The starting design was a 64-residue minibinder, modelled with its second and third helices lying against a helical stretch of its target, a bacterial MerR family transcriptional regulator.

Target sequence: MKIGRLSELTGLSIDTLRYYEKIGLIDPPYRAGGQRLYDPDAVRWIDFLKALKATGMSLEDMKRYALMRARGNATAANRRVMLEKQHATVLARMAELQACAALLEHKIANYHEIEAAHERADRKRTVK

Starting design: MSPVERRISRAIDQMGNGPLRKAYQQNFELAVATRSEVVLEHFLEKAKAAVKRFKIAEALGLND

The two are predicted to dock like this:
Amino acid sequence: MKIGRLSELTGLSIDTLRYYEKIGLIDPPYRAGGQRLYDPDAVRWIDFLKALKATGMSLEDMKRYALMRARGNATAANRRVMLEKQHATVLARMAELQACAALLEHKIANYHEIEAAHERADRKRTVK
Amino acid sequence: MSPVERRISRAIDQMGNGPLRKAYQQNFELAVATRSEVVLEHFLEKAKAAVKRFKIAEALGLND
């Protein structure tokens, strides 16, 4: 497929895709008839890279993962370990966000009470 | 319970009695379900860092 179609299917800009190619995150396109064509399997690979980035994996670690993947099954255990470490990082971040959500719920409830108390005070001043 | 799991449980017990402890307990159960020592050991590292942050905030009077 052409880079424009790859951009549509992945949601990444053409500039981002070319940058990913330059730094080795994705394979260079195949040429046919003077056109740059990307393998359809690139969509699945790029969707995985997007997921890794969304977990907060650094660009350097993503490049290391891509390099190991290109070397084939000999690096499979090392790639698995990298993903296992990232999985644990995500689980810890989920715990932190869950705690933050509970704090926000509590703060919002407090503001409703502060507002109600302020309204009661205003009504008393108005009556008197 | 494995030695790493006991260490995680002890770290979680140091997170107070609020949403932080509860959330880490829930995600600890997810980590155990992976059956991966690498996941558990790295989760322990994260839990220990969270304990350190919690204790600093407690000492500064920022936890409520």

On the binder's second helix, Pro19, Leu20, Ala23, Tyr24, Asn27 and Leu30 covered the target from Leu91 to Ala102. Ser36, in the following loop, hydrogen-bonded to target Glu84, while Val38, Val39, His42, Phe43, Lys46 and Arg53 on the third helix reached from Val81 to Glu96. Throughout, residues numbered 80 or higher belong to the target and lower ones to the binder. All structures and changes in binding came from computation, not experiment.

The first mutant, Y24V+S36L+V39T+A50M, was predicted to bind far worse, and had no reliable pose. Tyr24 had covered target Ala92 and Ala95 and hydrogen-bonded to Glu96. Valine is shorter and cannot make that bond, nor can leucine replace Ser36's bond to Glu84, so both losses may have mattered.

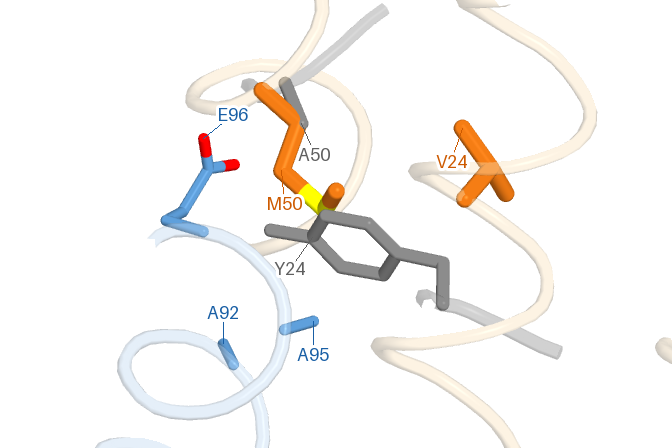
Y24V and A50M laid onto the parent's pose near Ala92, Ala95 and Glu96, with old side chains gray, new ones orange and target residues blue. Throughout, dashed lines are the polar contacts of just the one model drawn; only those that persist from model to model count as bonds in the text.

N27G+V38E+K46E+R53K was also much less likely to bind, by the model, which could not place it confidently. Glycine removed the side chain that had bonded to target Gln98, and glutamate at 38 put a negative charge where valine had touched Glu84, a possible source of repulsion.

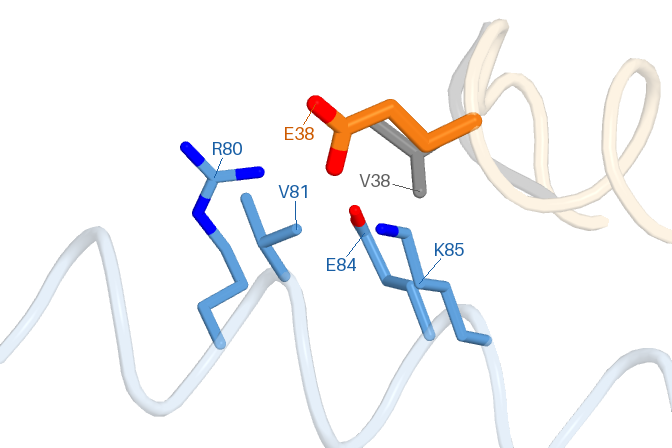
V38E beside target Val81, Glu84 and Lys85.

With A23I+A31D, predicted binding fell sharply and no dependable pose emerged. Ala23 had rested against target Ala95, where a branched side chain may not fit. Ala31 had only grazed Leu91, but aspartate is a poor helix former and an awkward neighbor for leucine.

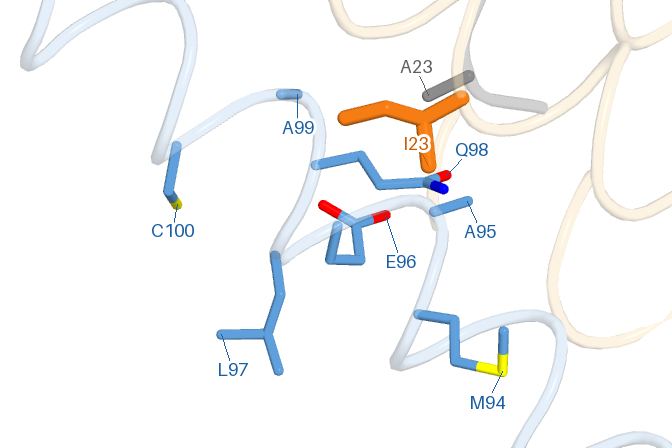
A23I laid onto the parent's pose near target Ala95, Gln98 and Ala99.

The model rated L20H+Q26H+A31P+R53V far less likely to bind, leaving its position uncertain. Valine could not keep Arg53's salt bridge to target Glu96, and proline, which lacks a backbone NH, may have distorted the second helix.

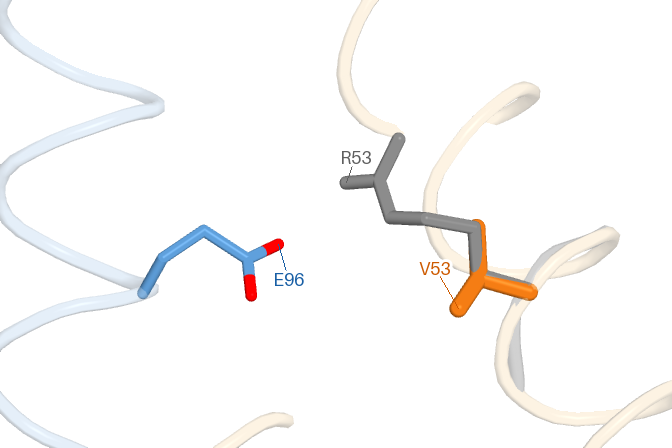
R53V laid onto the parent's pose near target Glu96.

L30K+H42K was predicted to bind about as well as the parent sequence, and was not kept. Lys30 still lay against target Leu91, as lysine's long hydrocarbon stem allows. Lys42 retained histidine's contacts with Lys85 and Ala88 but lost its hydrogen bond to Thr89, suggesting that this bond was dispensable.

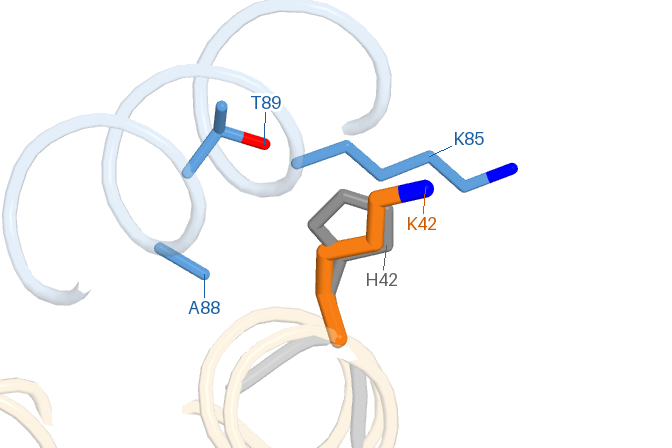
H42K beside target Lys85, Ala88 and Thr89.

R10E+K46L was more likely to bind, by the model, and became the parent sequence. Position 10, on the first helix, had no stable contact with the target before or after. Leu46 touched Thr89 and Ala92 just as lysine had. An uncharged, helix-friendly side chain plausibly suited those methyl groups better, though the two mutations were not separated.

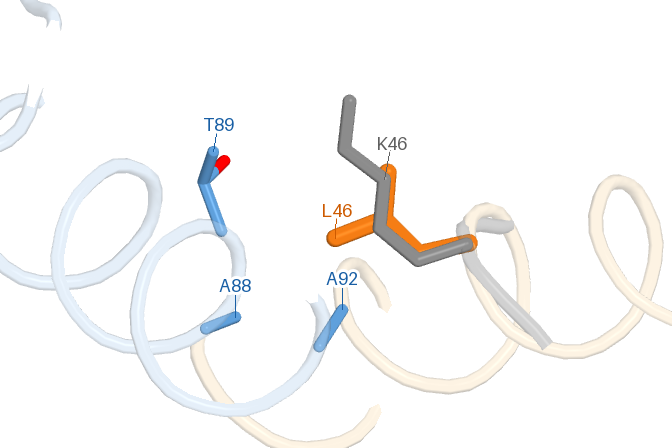
K46L beside target Ala88, Thr89 and Ala92.

Next came A23E+Y24W, which was predicted to bind worse. Glu23 reached beyond target Ala95 to Gln98 and Ala99, while Trp24 kept the hydrogen bond to Glu96 but packed only against Ala92 and Ala95. Asn27 traded its bond with Gln98 for one to Leu91's backbone, and Phe43 left Ala92. The added bulk may have unsettled these neighbors.

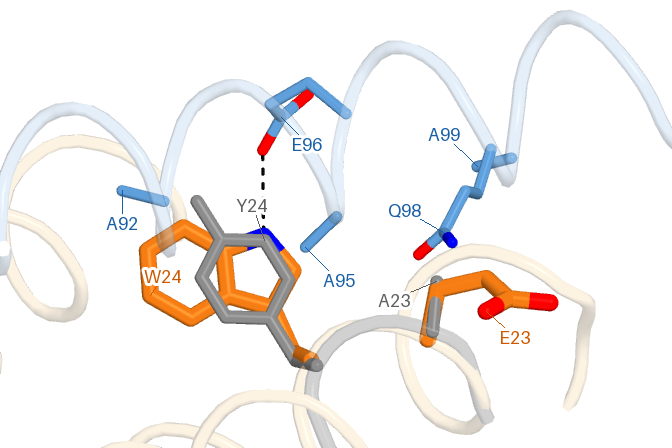
Y24W and A23E beside target Ala92, Ala95, Glu96 and Gln98.

For A23Y+N27Y+H42D+R53D, predicted binding was much worse, and the pose shifted. Both tyrosines touched more of the target than their predecessors, but Asp42 lost Ala88 and Thr89, and Asp53 lost the salt bridge to Glu96. The broader contact evidently did not compensate, perhaps because the new acids faced a surface already carrying glutamates.

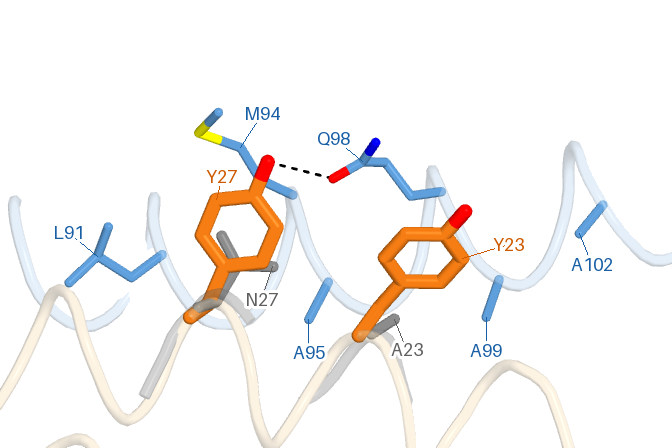
N27Y and A23Y beside target Leu91, Met94, Ala95, Gln98 and Ala99.

L30I+V38G left the binder far less likely to bind, by the model, and without a trustworthy pose. Leu30 had met target Leu91, and Val38 had covered Val81 and Glu84. Glycine offers no side chain for that packing and tends to loosen a helix, which could explain the drop.

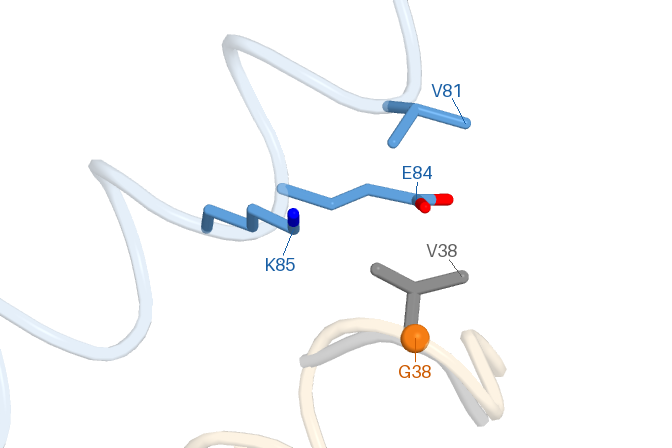
V38G beside target Val81, Glu84 and Lys85.

A23R+Y24N+V38I+V39F was likewise predicted to bind much worse, with its placement unresolved. Asparagine removed the ring that had covered target Ala92 and Ala95. The other mutations enlarged residues already touching the target, so crowding was possible, especially where Val39 had met Glu84 and Ala88.

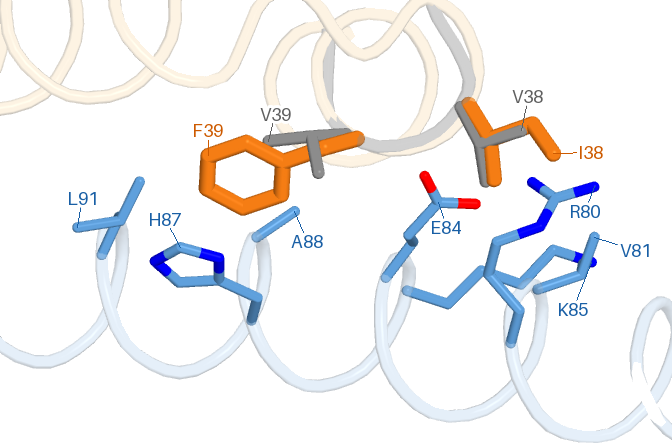
V39F and V38I laid onto the parent's pose near target Val81, Glu84 and Ala88.

Y24W+N27A was predicted to bind better and was carried forward. Trp24 lay across target Ala92, Ala95 and Glu96, still hydrogen-bonding to the glutamate, as its ring NH allows. Ala27 gave up the bond to Gln98 and only brushed Leu91 and Ala95, while Leu46 gained Ala88 and Phe43 lost Ala92. Since Y24W had fared worse alongside A23E, either Glu23 had been the liability or tryptophan needed the change at 27.

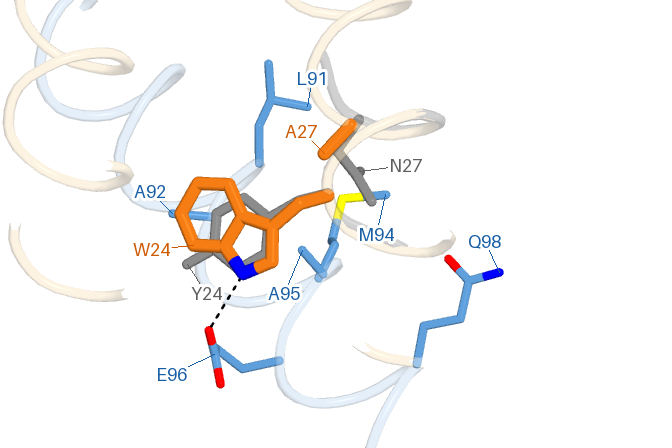
Y24W and N27A beside target Leu91, Ala92, Ala95, Glu96 and Gln98.

Against this new parent sequence, P19S+A23V+L30F+S36N was much less likely to bind, by the model, and found no convincing pose. Serine offered less nonpolar surface than proline to target Ala102, valine added bulk against Ala95, and asparagine altered the loop's link to Glu84. No single cause could be assigned.

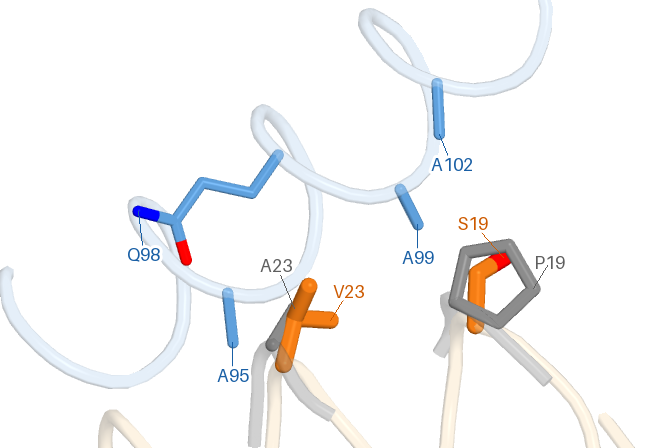
A23V and P19S beside target Ala95, Gln98, Ala99 and Ala102.

Predicted binding also dropped steeply for L20D+A27T+L30D+F43W, whose pose was uncertain. Short, charged aspartates replaced the leucines that had met target Ala99 and Leu91, probably a poor match for those nonpolar partners. Tryptophan also enlarged the ring at 43, which had leaned on Leu91.

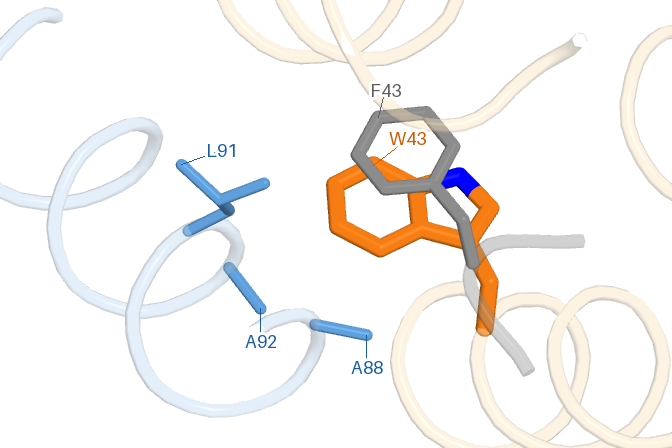
F43W beside target Ala88, Leu91 and Ala92.

The model judged L20R+A27Q+L30K+H42R more likely to bind, and it became the parent sequence. Position 20 exchanged its contact with target Ala99 for a salt bridge to Glu96, which Arg53 relinquished. Gln27 lay along Leu91, Met94 and Ala95 and restored the hydrogen bond to Gln98. Lys30 stayed on Leu91, and Arg42 kept Lys85 and Ala88 without bonding to Thr89. Similar mutations at 30 and 42 had been neutral together, so the gain may have come from positions 20 and 27.

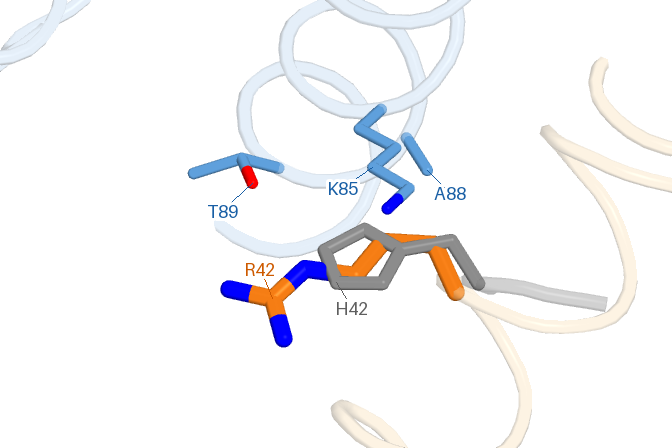
H42R beside target Lys85, Ala88 and Thr89.

Q27E+V38A was predicted to bind worse. Glu27 preserved glutamine's contacts, including the bond to target Gln98, but brought a charge next to Leu91 and Met94. Ala38 kept Glu84 and lost Val81 and Lys85. Either the charge or the reduced packing could have been responsible.

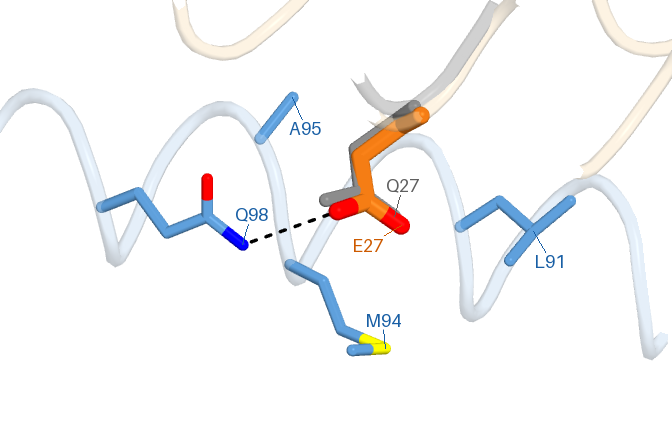
Q27E beside target Leu91, Met94, Ala95 and Gln98.

A23L+W24F+F43L+A50N proved far less likely to bind, by the model, with no settled pose. Phenylalanine retained a ring at 24 but had no donor for target Glu96. Leucine meanwhile added bulk where Ala23 had met Ala95 and Gln98, and replaced the ring at 43 that had touched Leu91.

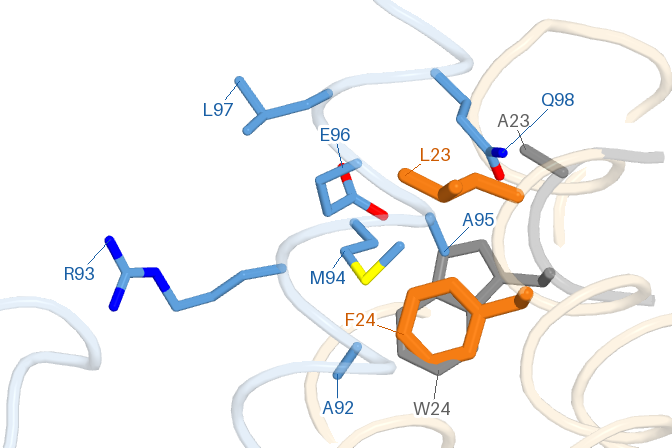
A23L and W24F laid onto the parent's pose near target Ala92, Ala95, Glu96 and Gln98.

With A23E+V39A, the prediction was for much worse binding. Glu23 touched target Ala95 and Gln98 as alanine had, and Ala39 kept Glu84 but lost Ala88. Elsewhere, Ser36 gained packing against Glu84, Arg42 a hydrogen bond to Thr89, and Phe43 contact with Ala92. The contacts alone did not explain so large a fall, though burying Glu23's charge may have contributed.

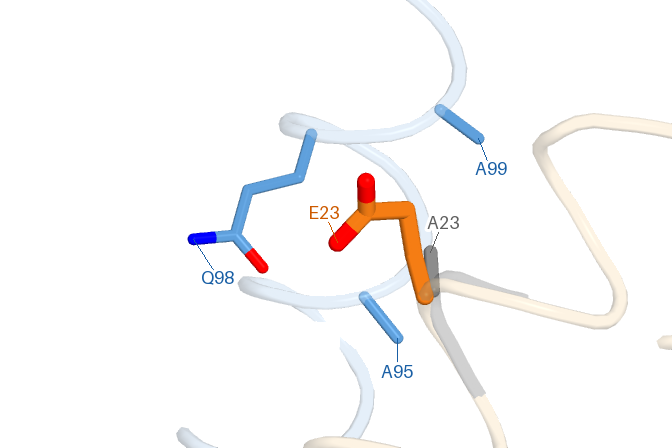
A23E beside target Ala95, Gln98 and Ala99.

P19V+R20W+A23W+V38Y was predicted to bind far worse and could not be positioned reliably. Tryptophan at 20 could not keep the salt bridge to target Glu96, and large rings at 23 and 38 may have overfilled spaces where alanine and valine had fitted.

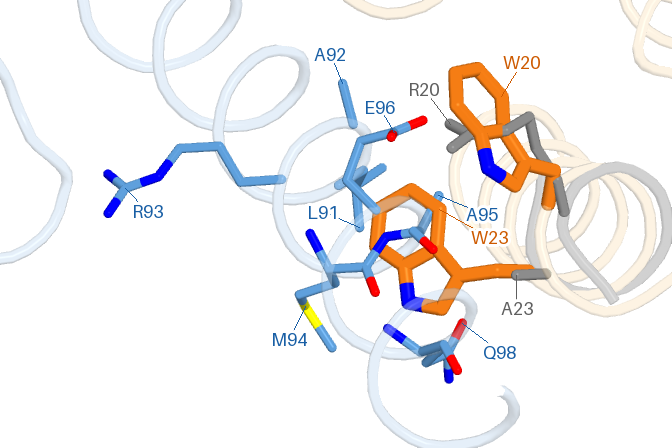
A23W and R20W laid onto the parent's pose near target Ala95, Glu96 and Gln98.

R20S+Q26A+S36D+A50G was much less likely to bind, by the model, and also lacked a credible pose. Serine removed the charge paired with target Glu96, while aspartate replaced Ser36's hydroxyl with a negative charge beside Glu84. Gln26 and Ala50 had made only glancing contact, although glycine may have weakened the third helix.

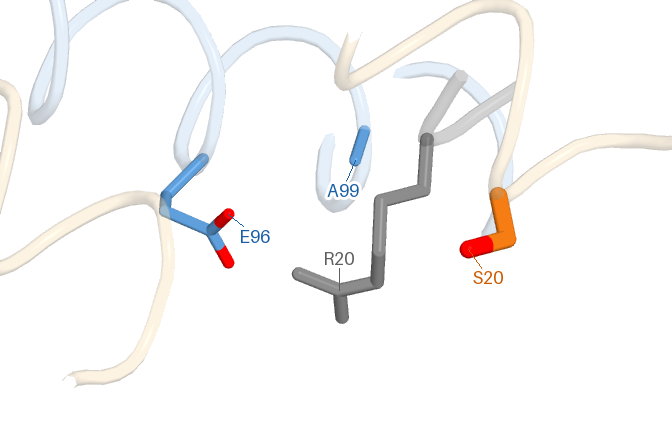
R20S laid onto the parent's pose near target Glu96 and Ala99.

The best design overall therefore carried R10E+L20R+Y24W+N27Q+L30K+H42R+K46L relative to the start. It was predicted to bind far better than the starting design, with a confidently modelled interface.

Final design: MSPVERRISEAIDQMGNGPRRKAWQQQFEKAVATRSEVVLERFLELAKAAVKRFKIAEALGLND

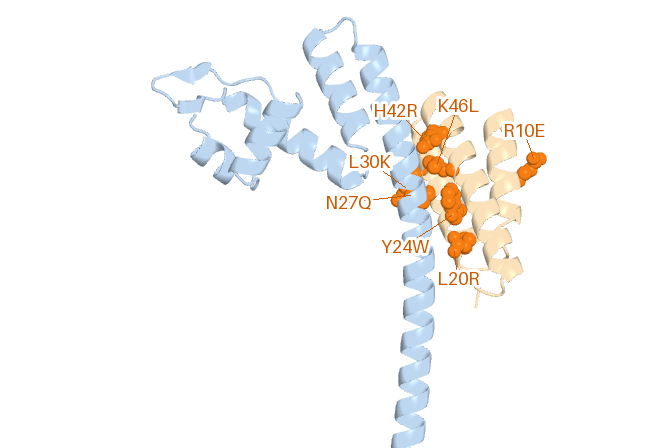
The final complex, with the target pale blue, the binder pale orange and side chains that differ from the start shown as orange spheres.

For this target, the predictions favored nonpolar cover over the alanine-rich helix face, with polar partners around it. On the binder's second helix, that meant a hydrogen-bonding ring such as Trp24 over target Ala92, Ala95 and Glu96, Arg20 pairing with Glu96, neutral Gln27 reaching Gln98, and Pro19 against Ala102. Further along, they favored Ser36 bonding to Glu84, compact valines at 38 and 39, Phe43 against Leu91, and Leu46 over Thr89 and Ala92. Positions 30 and 42 accepted long, positively charged side chains.

The predictions argued against enlarging Ala23, shrinking the valines, removing the ring or its donor at 24, placing acids at the interface, and putting glycine or proline within the helices. Because mutations always came in groups, these preferences were inferred from combinations rather than established one residue at a time.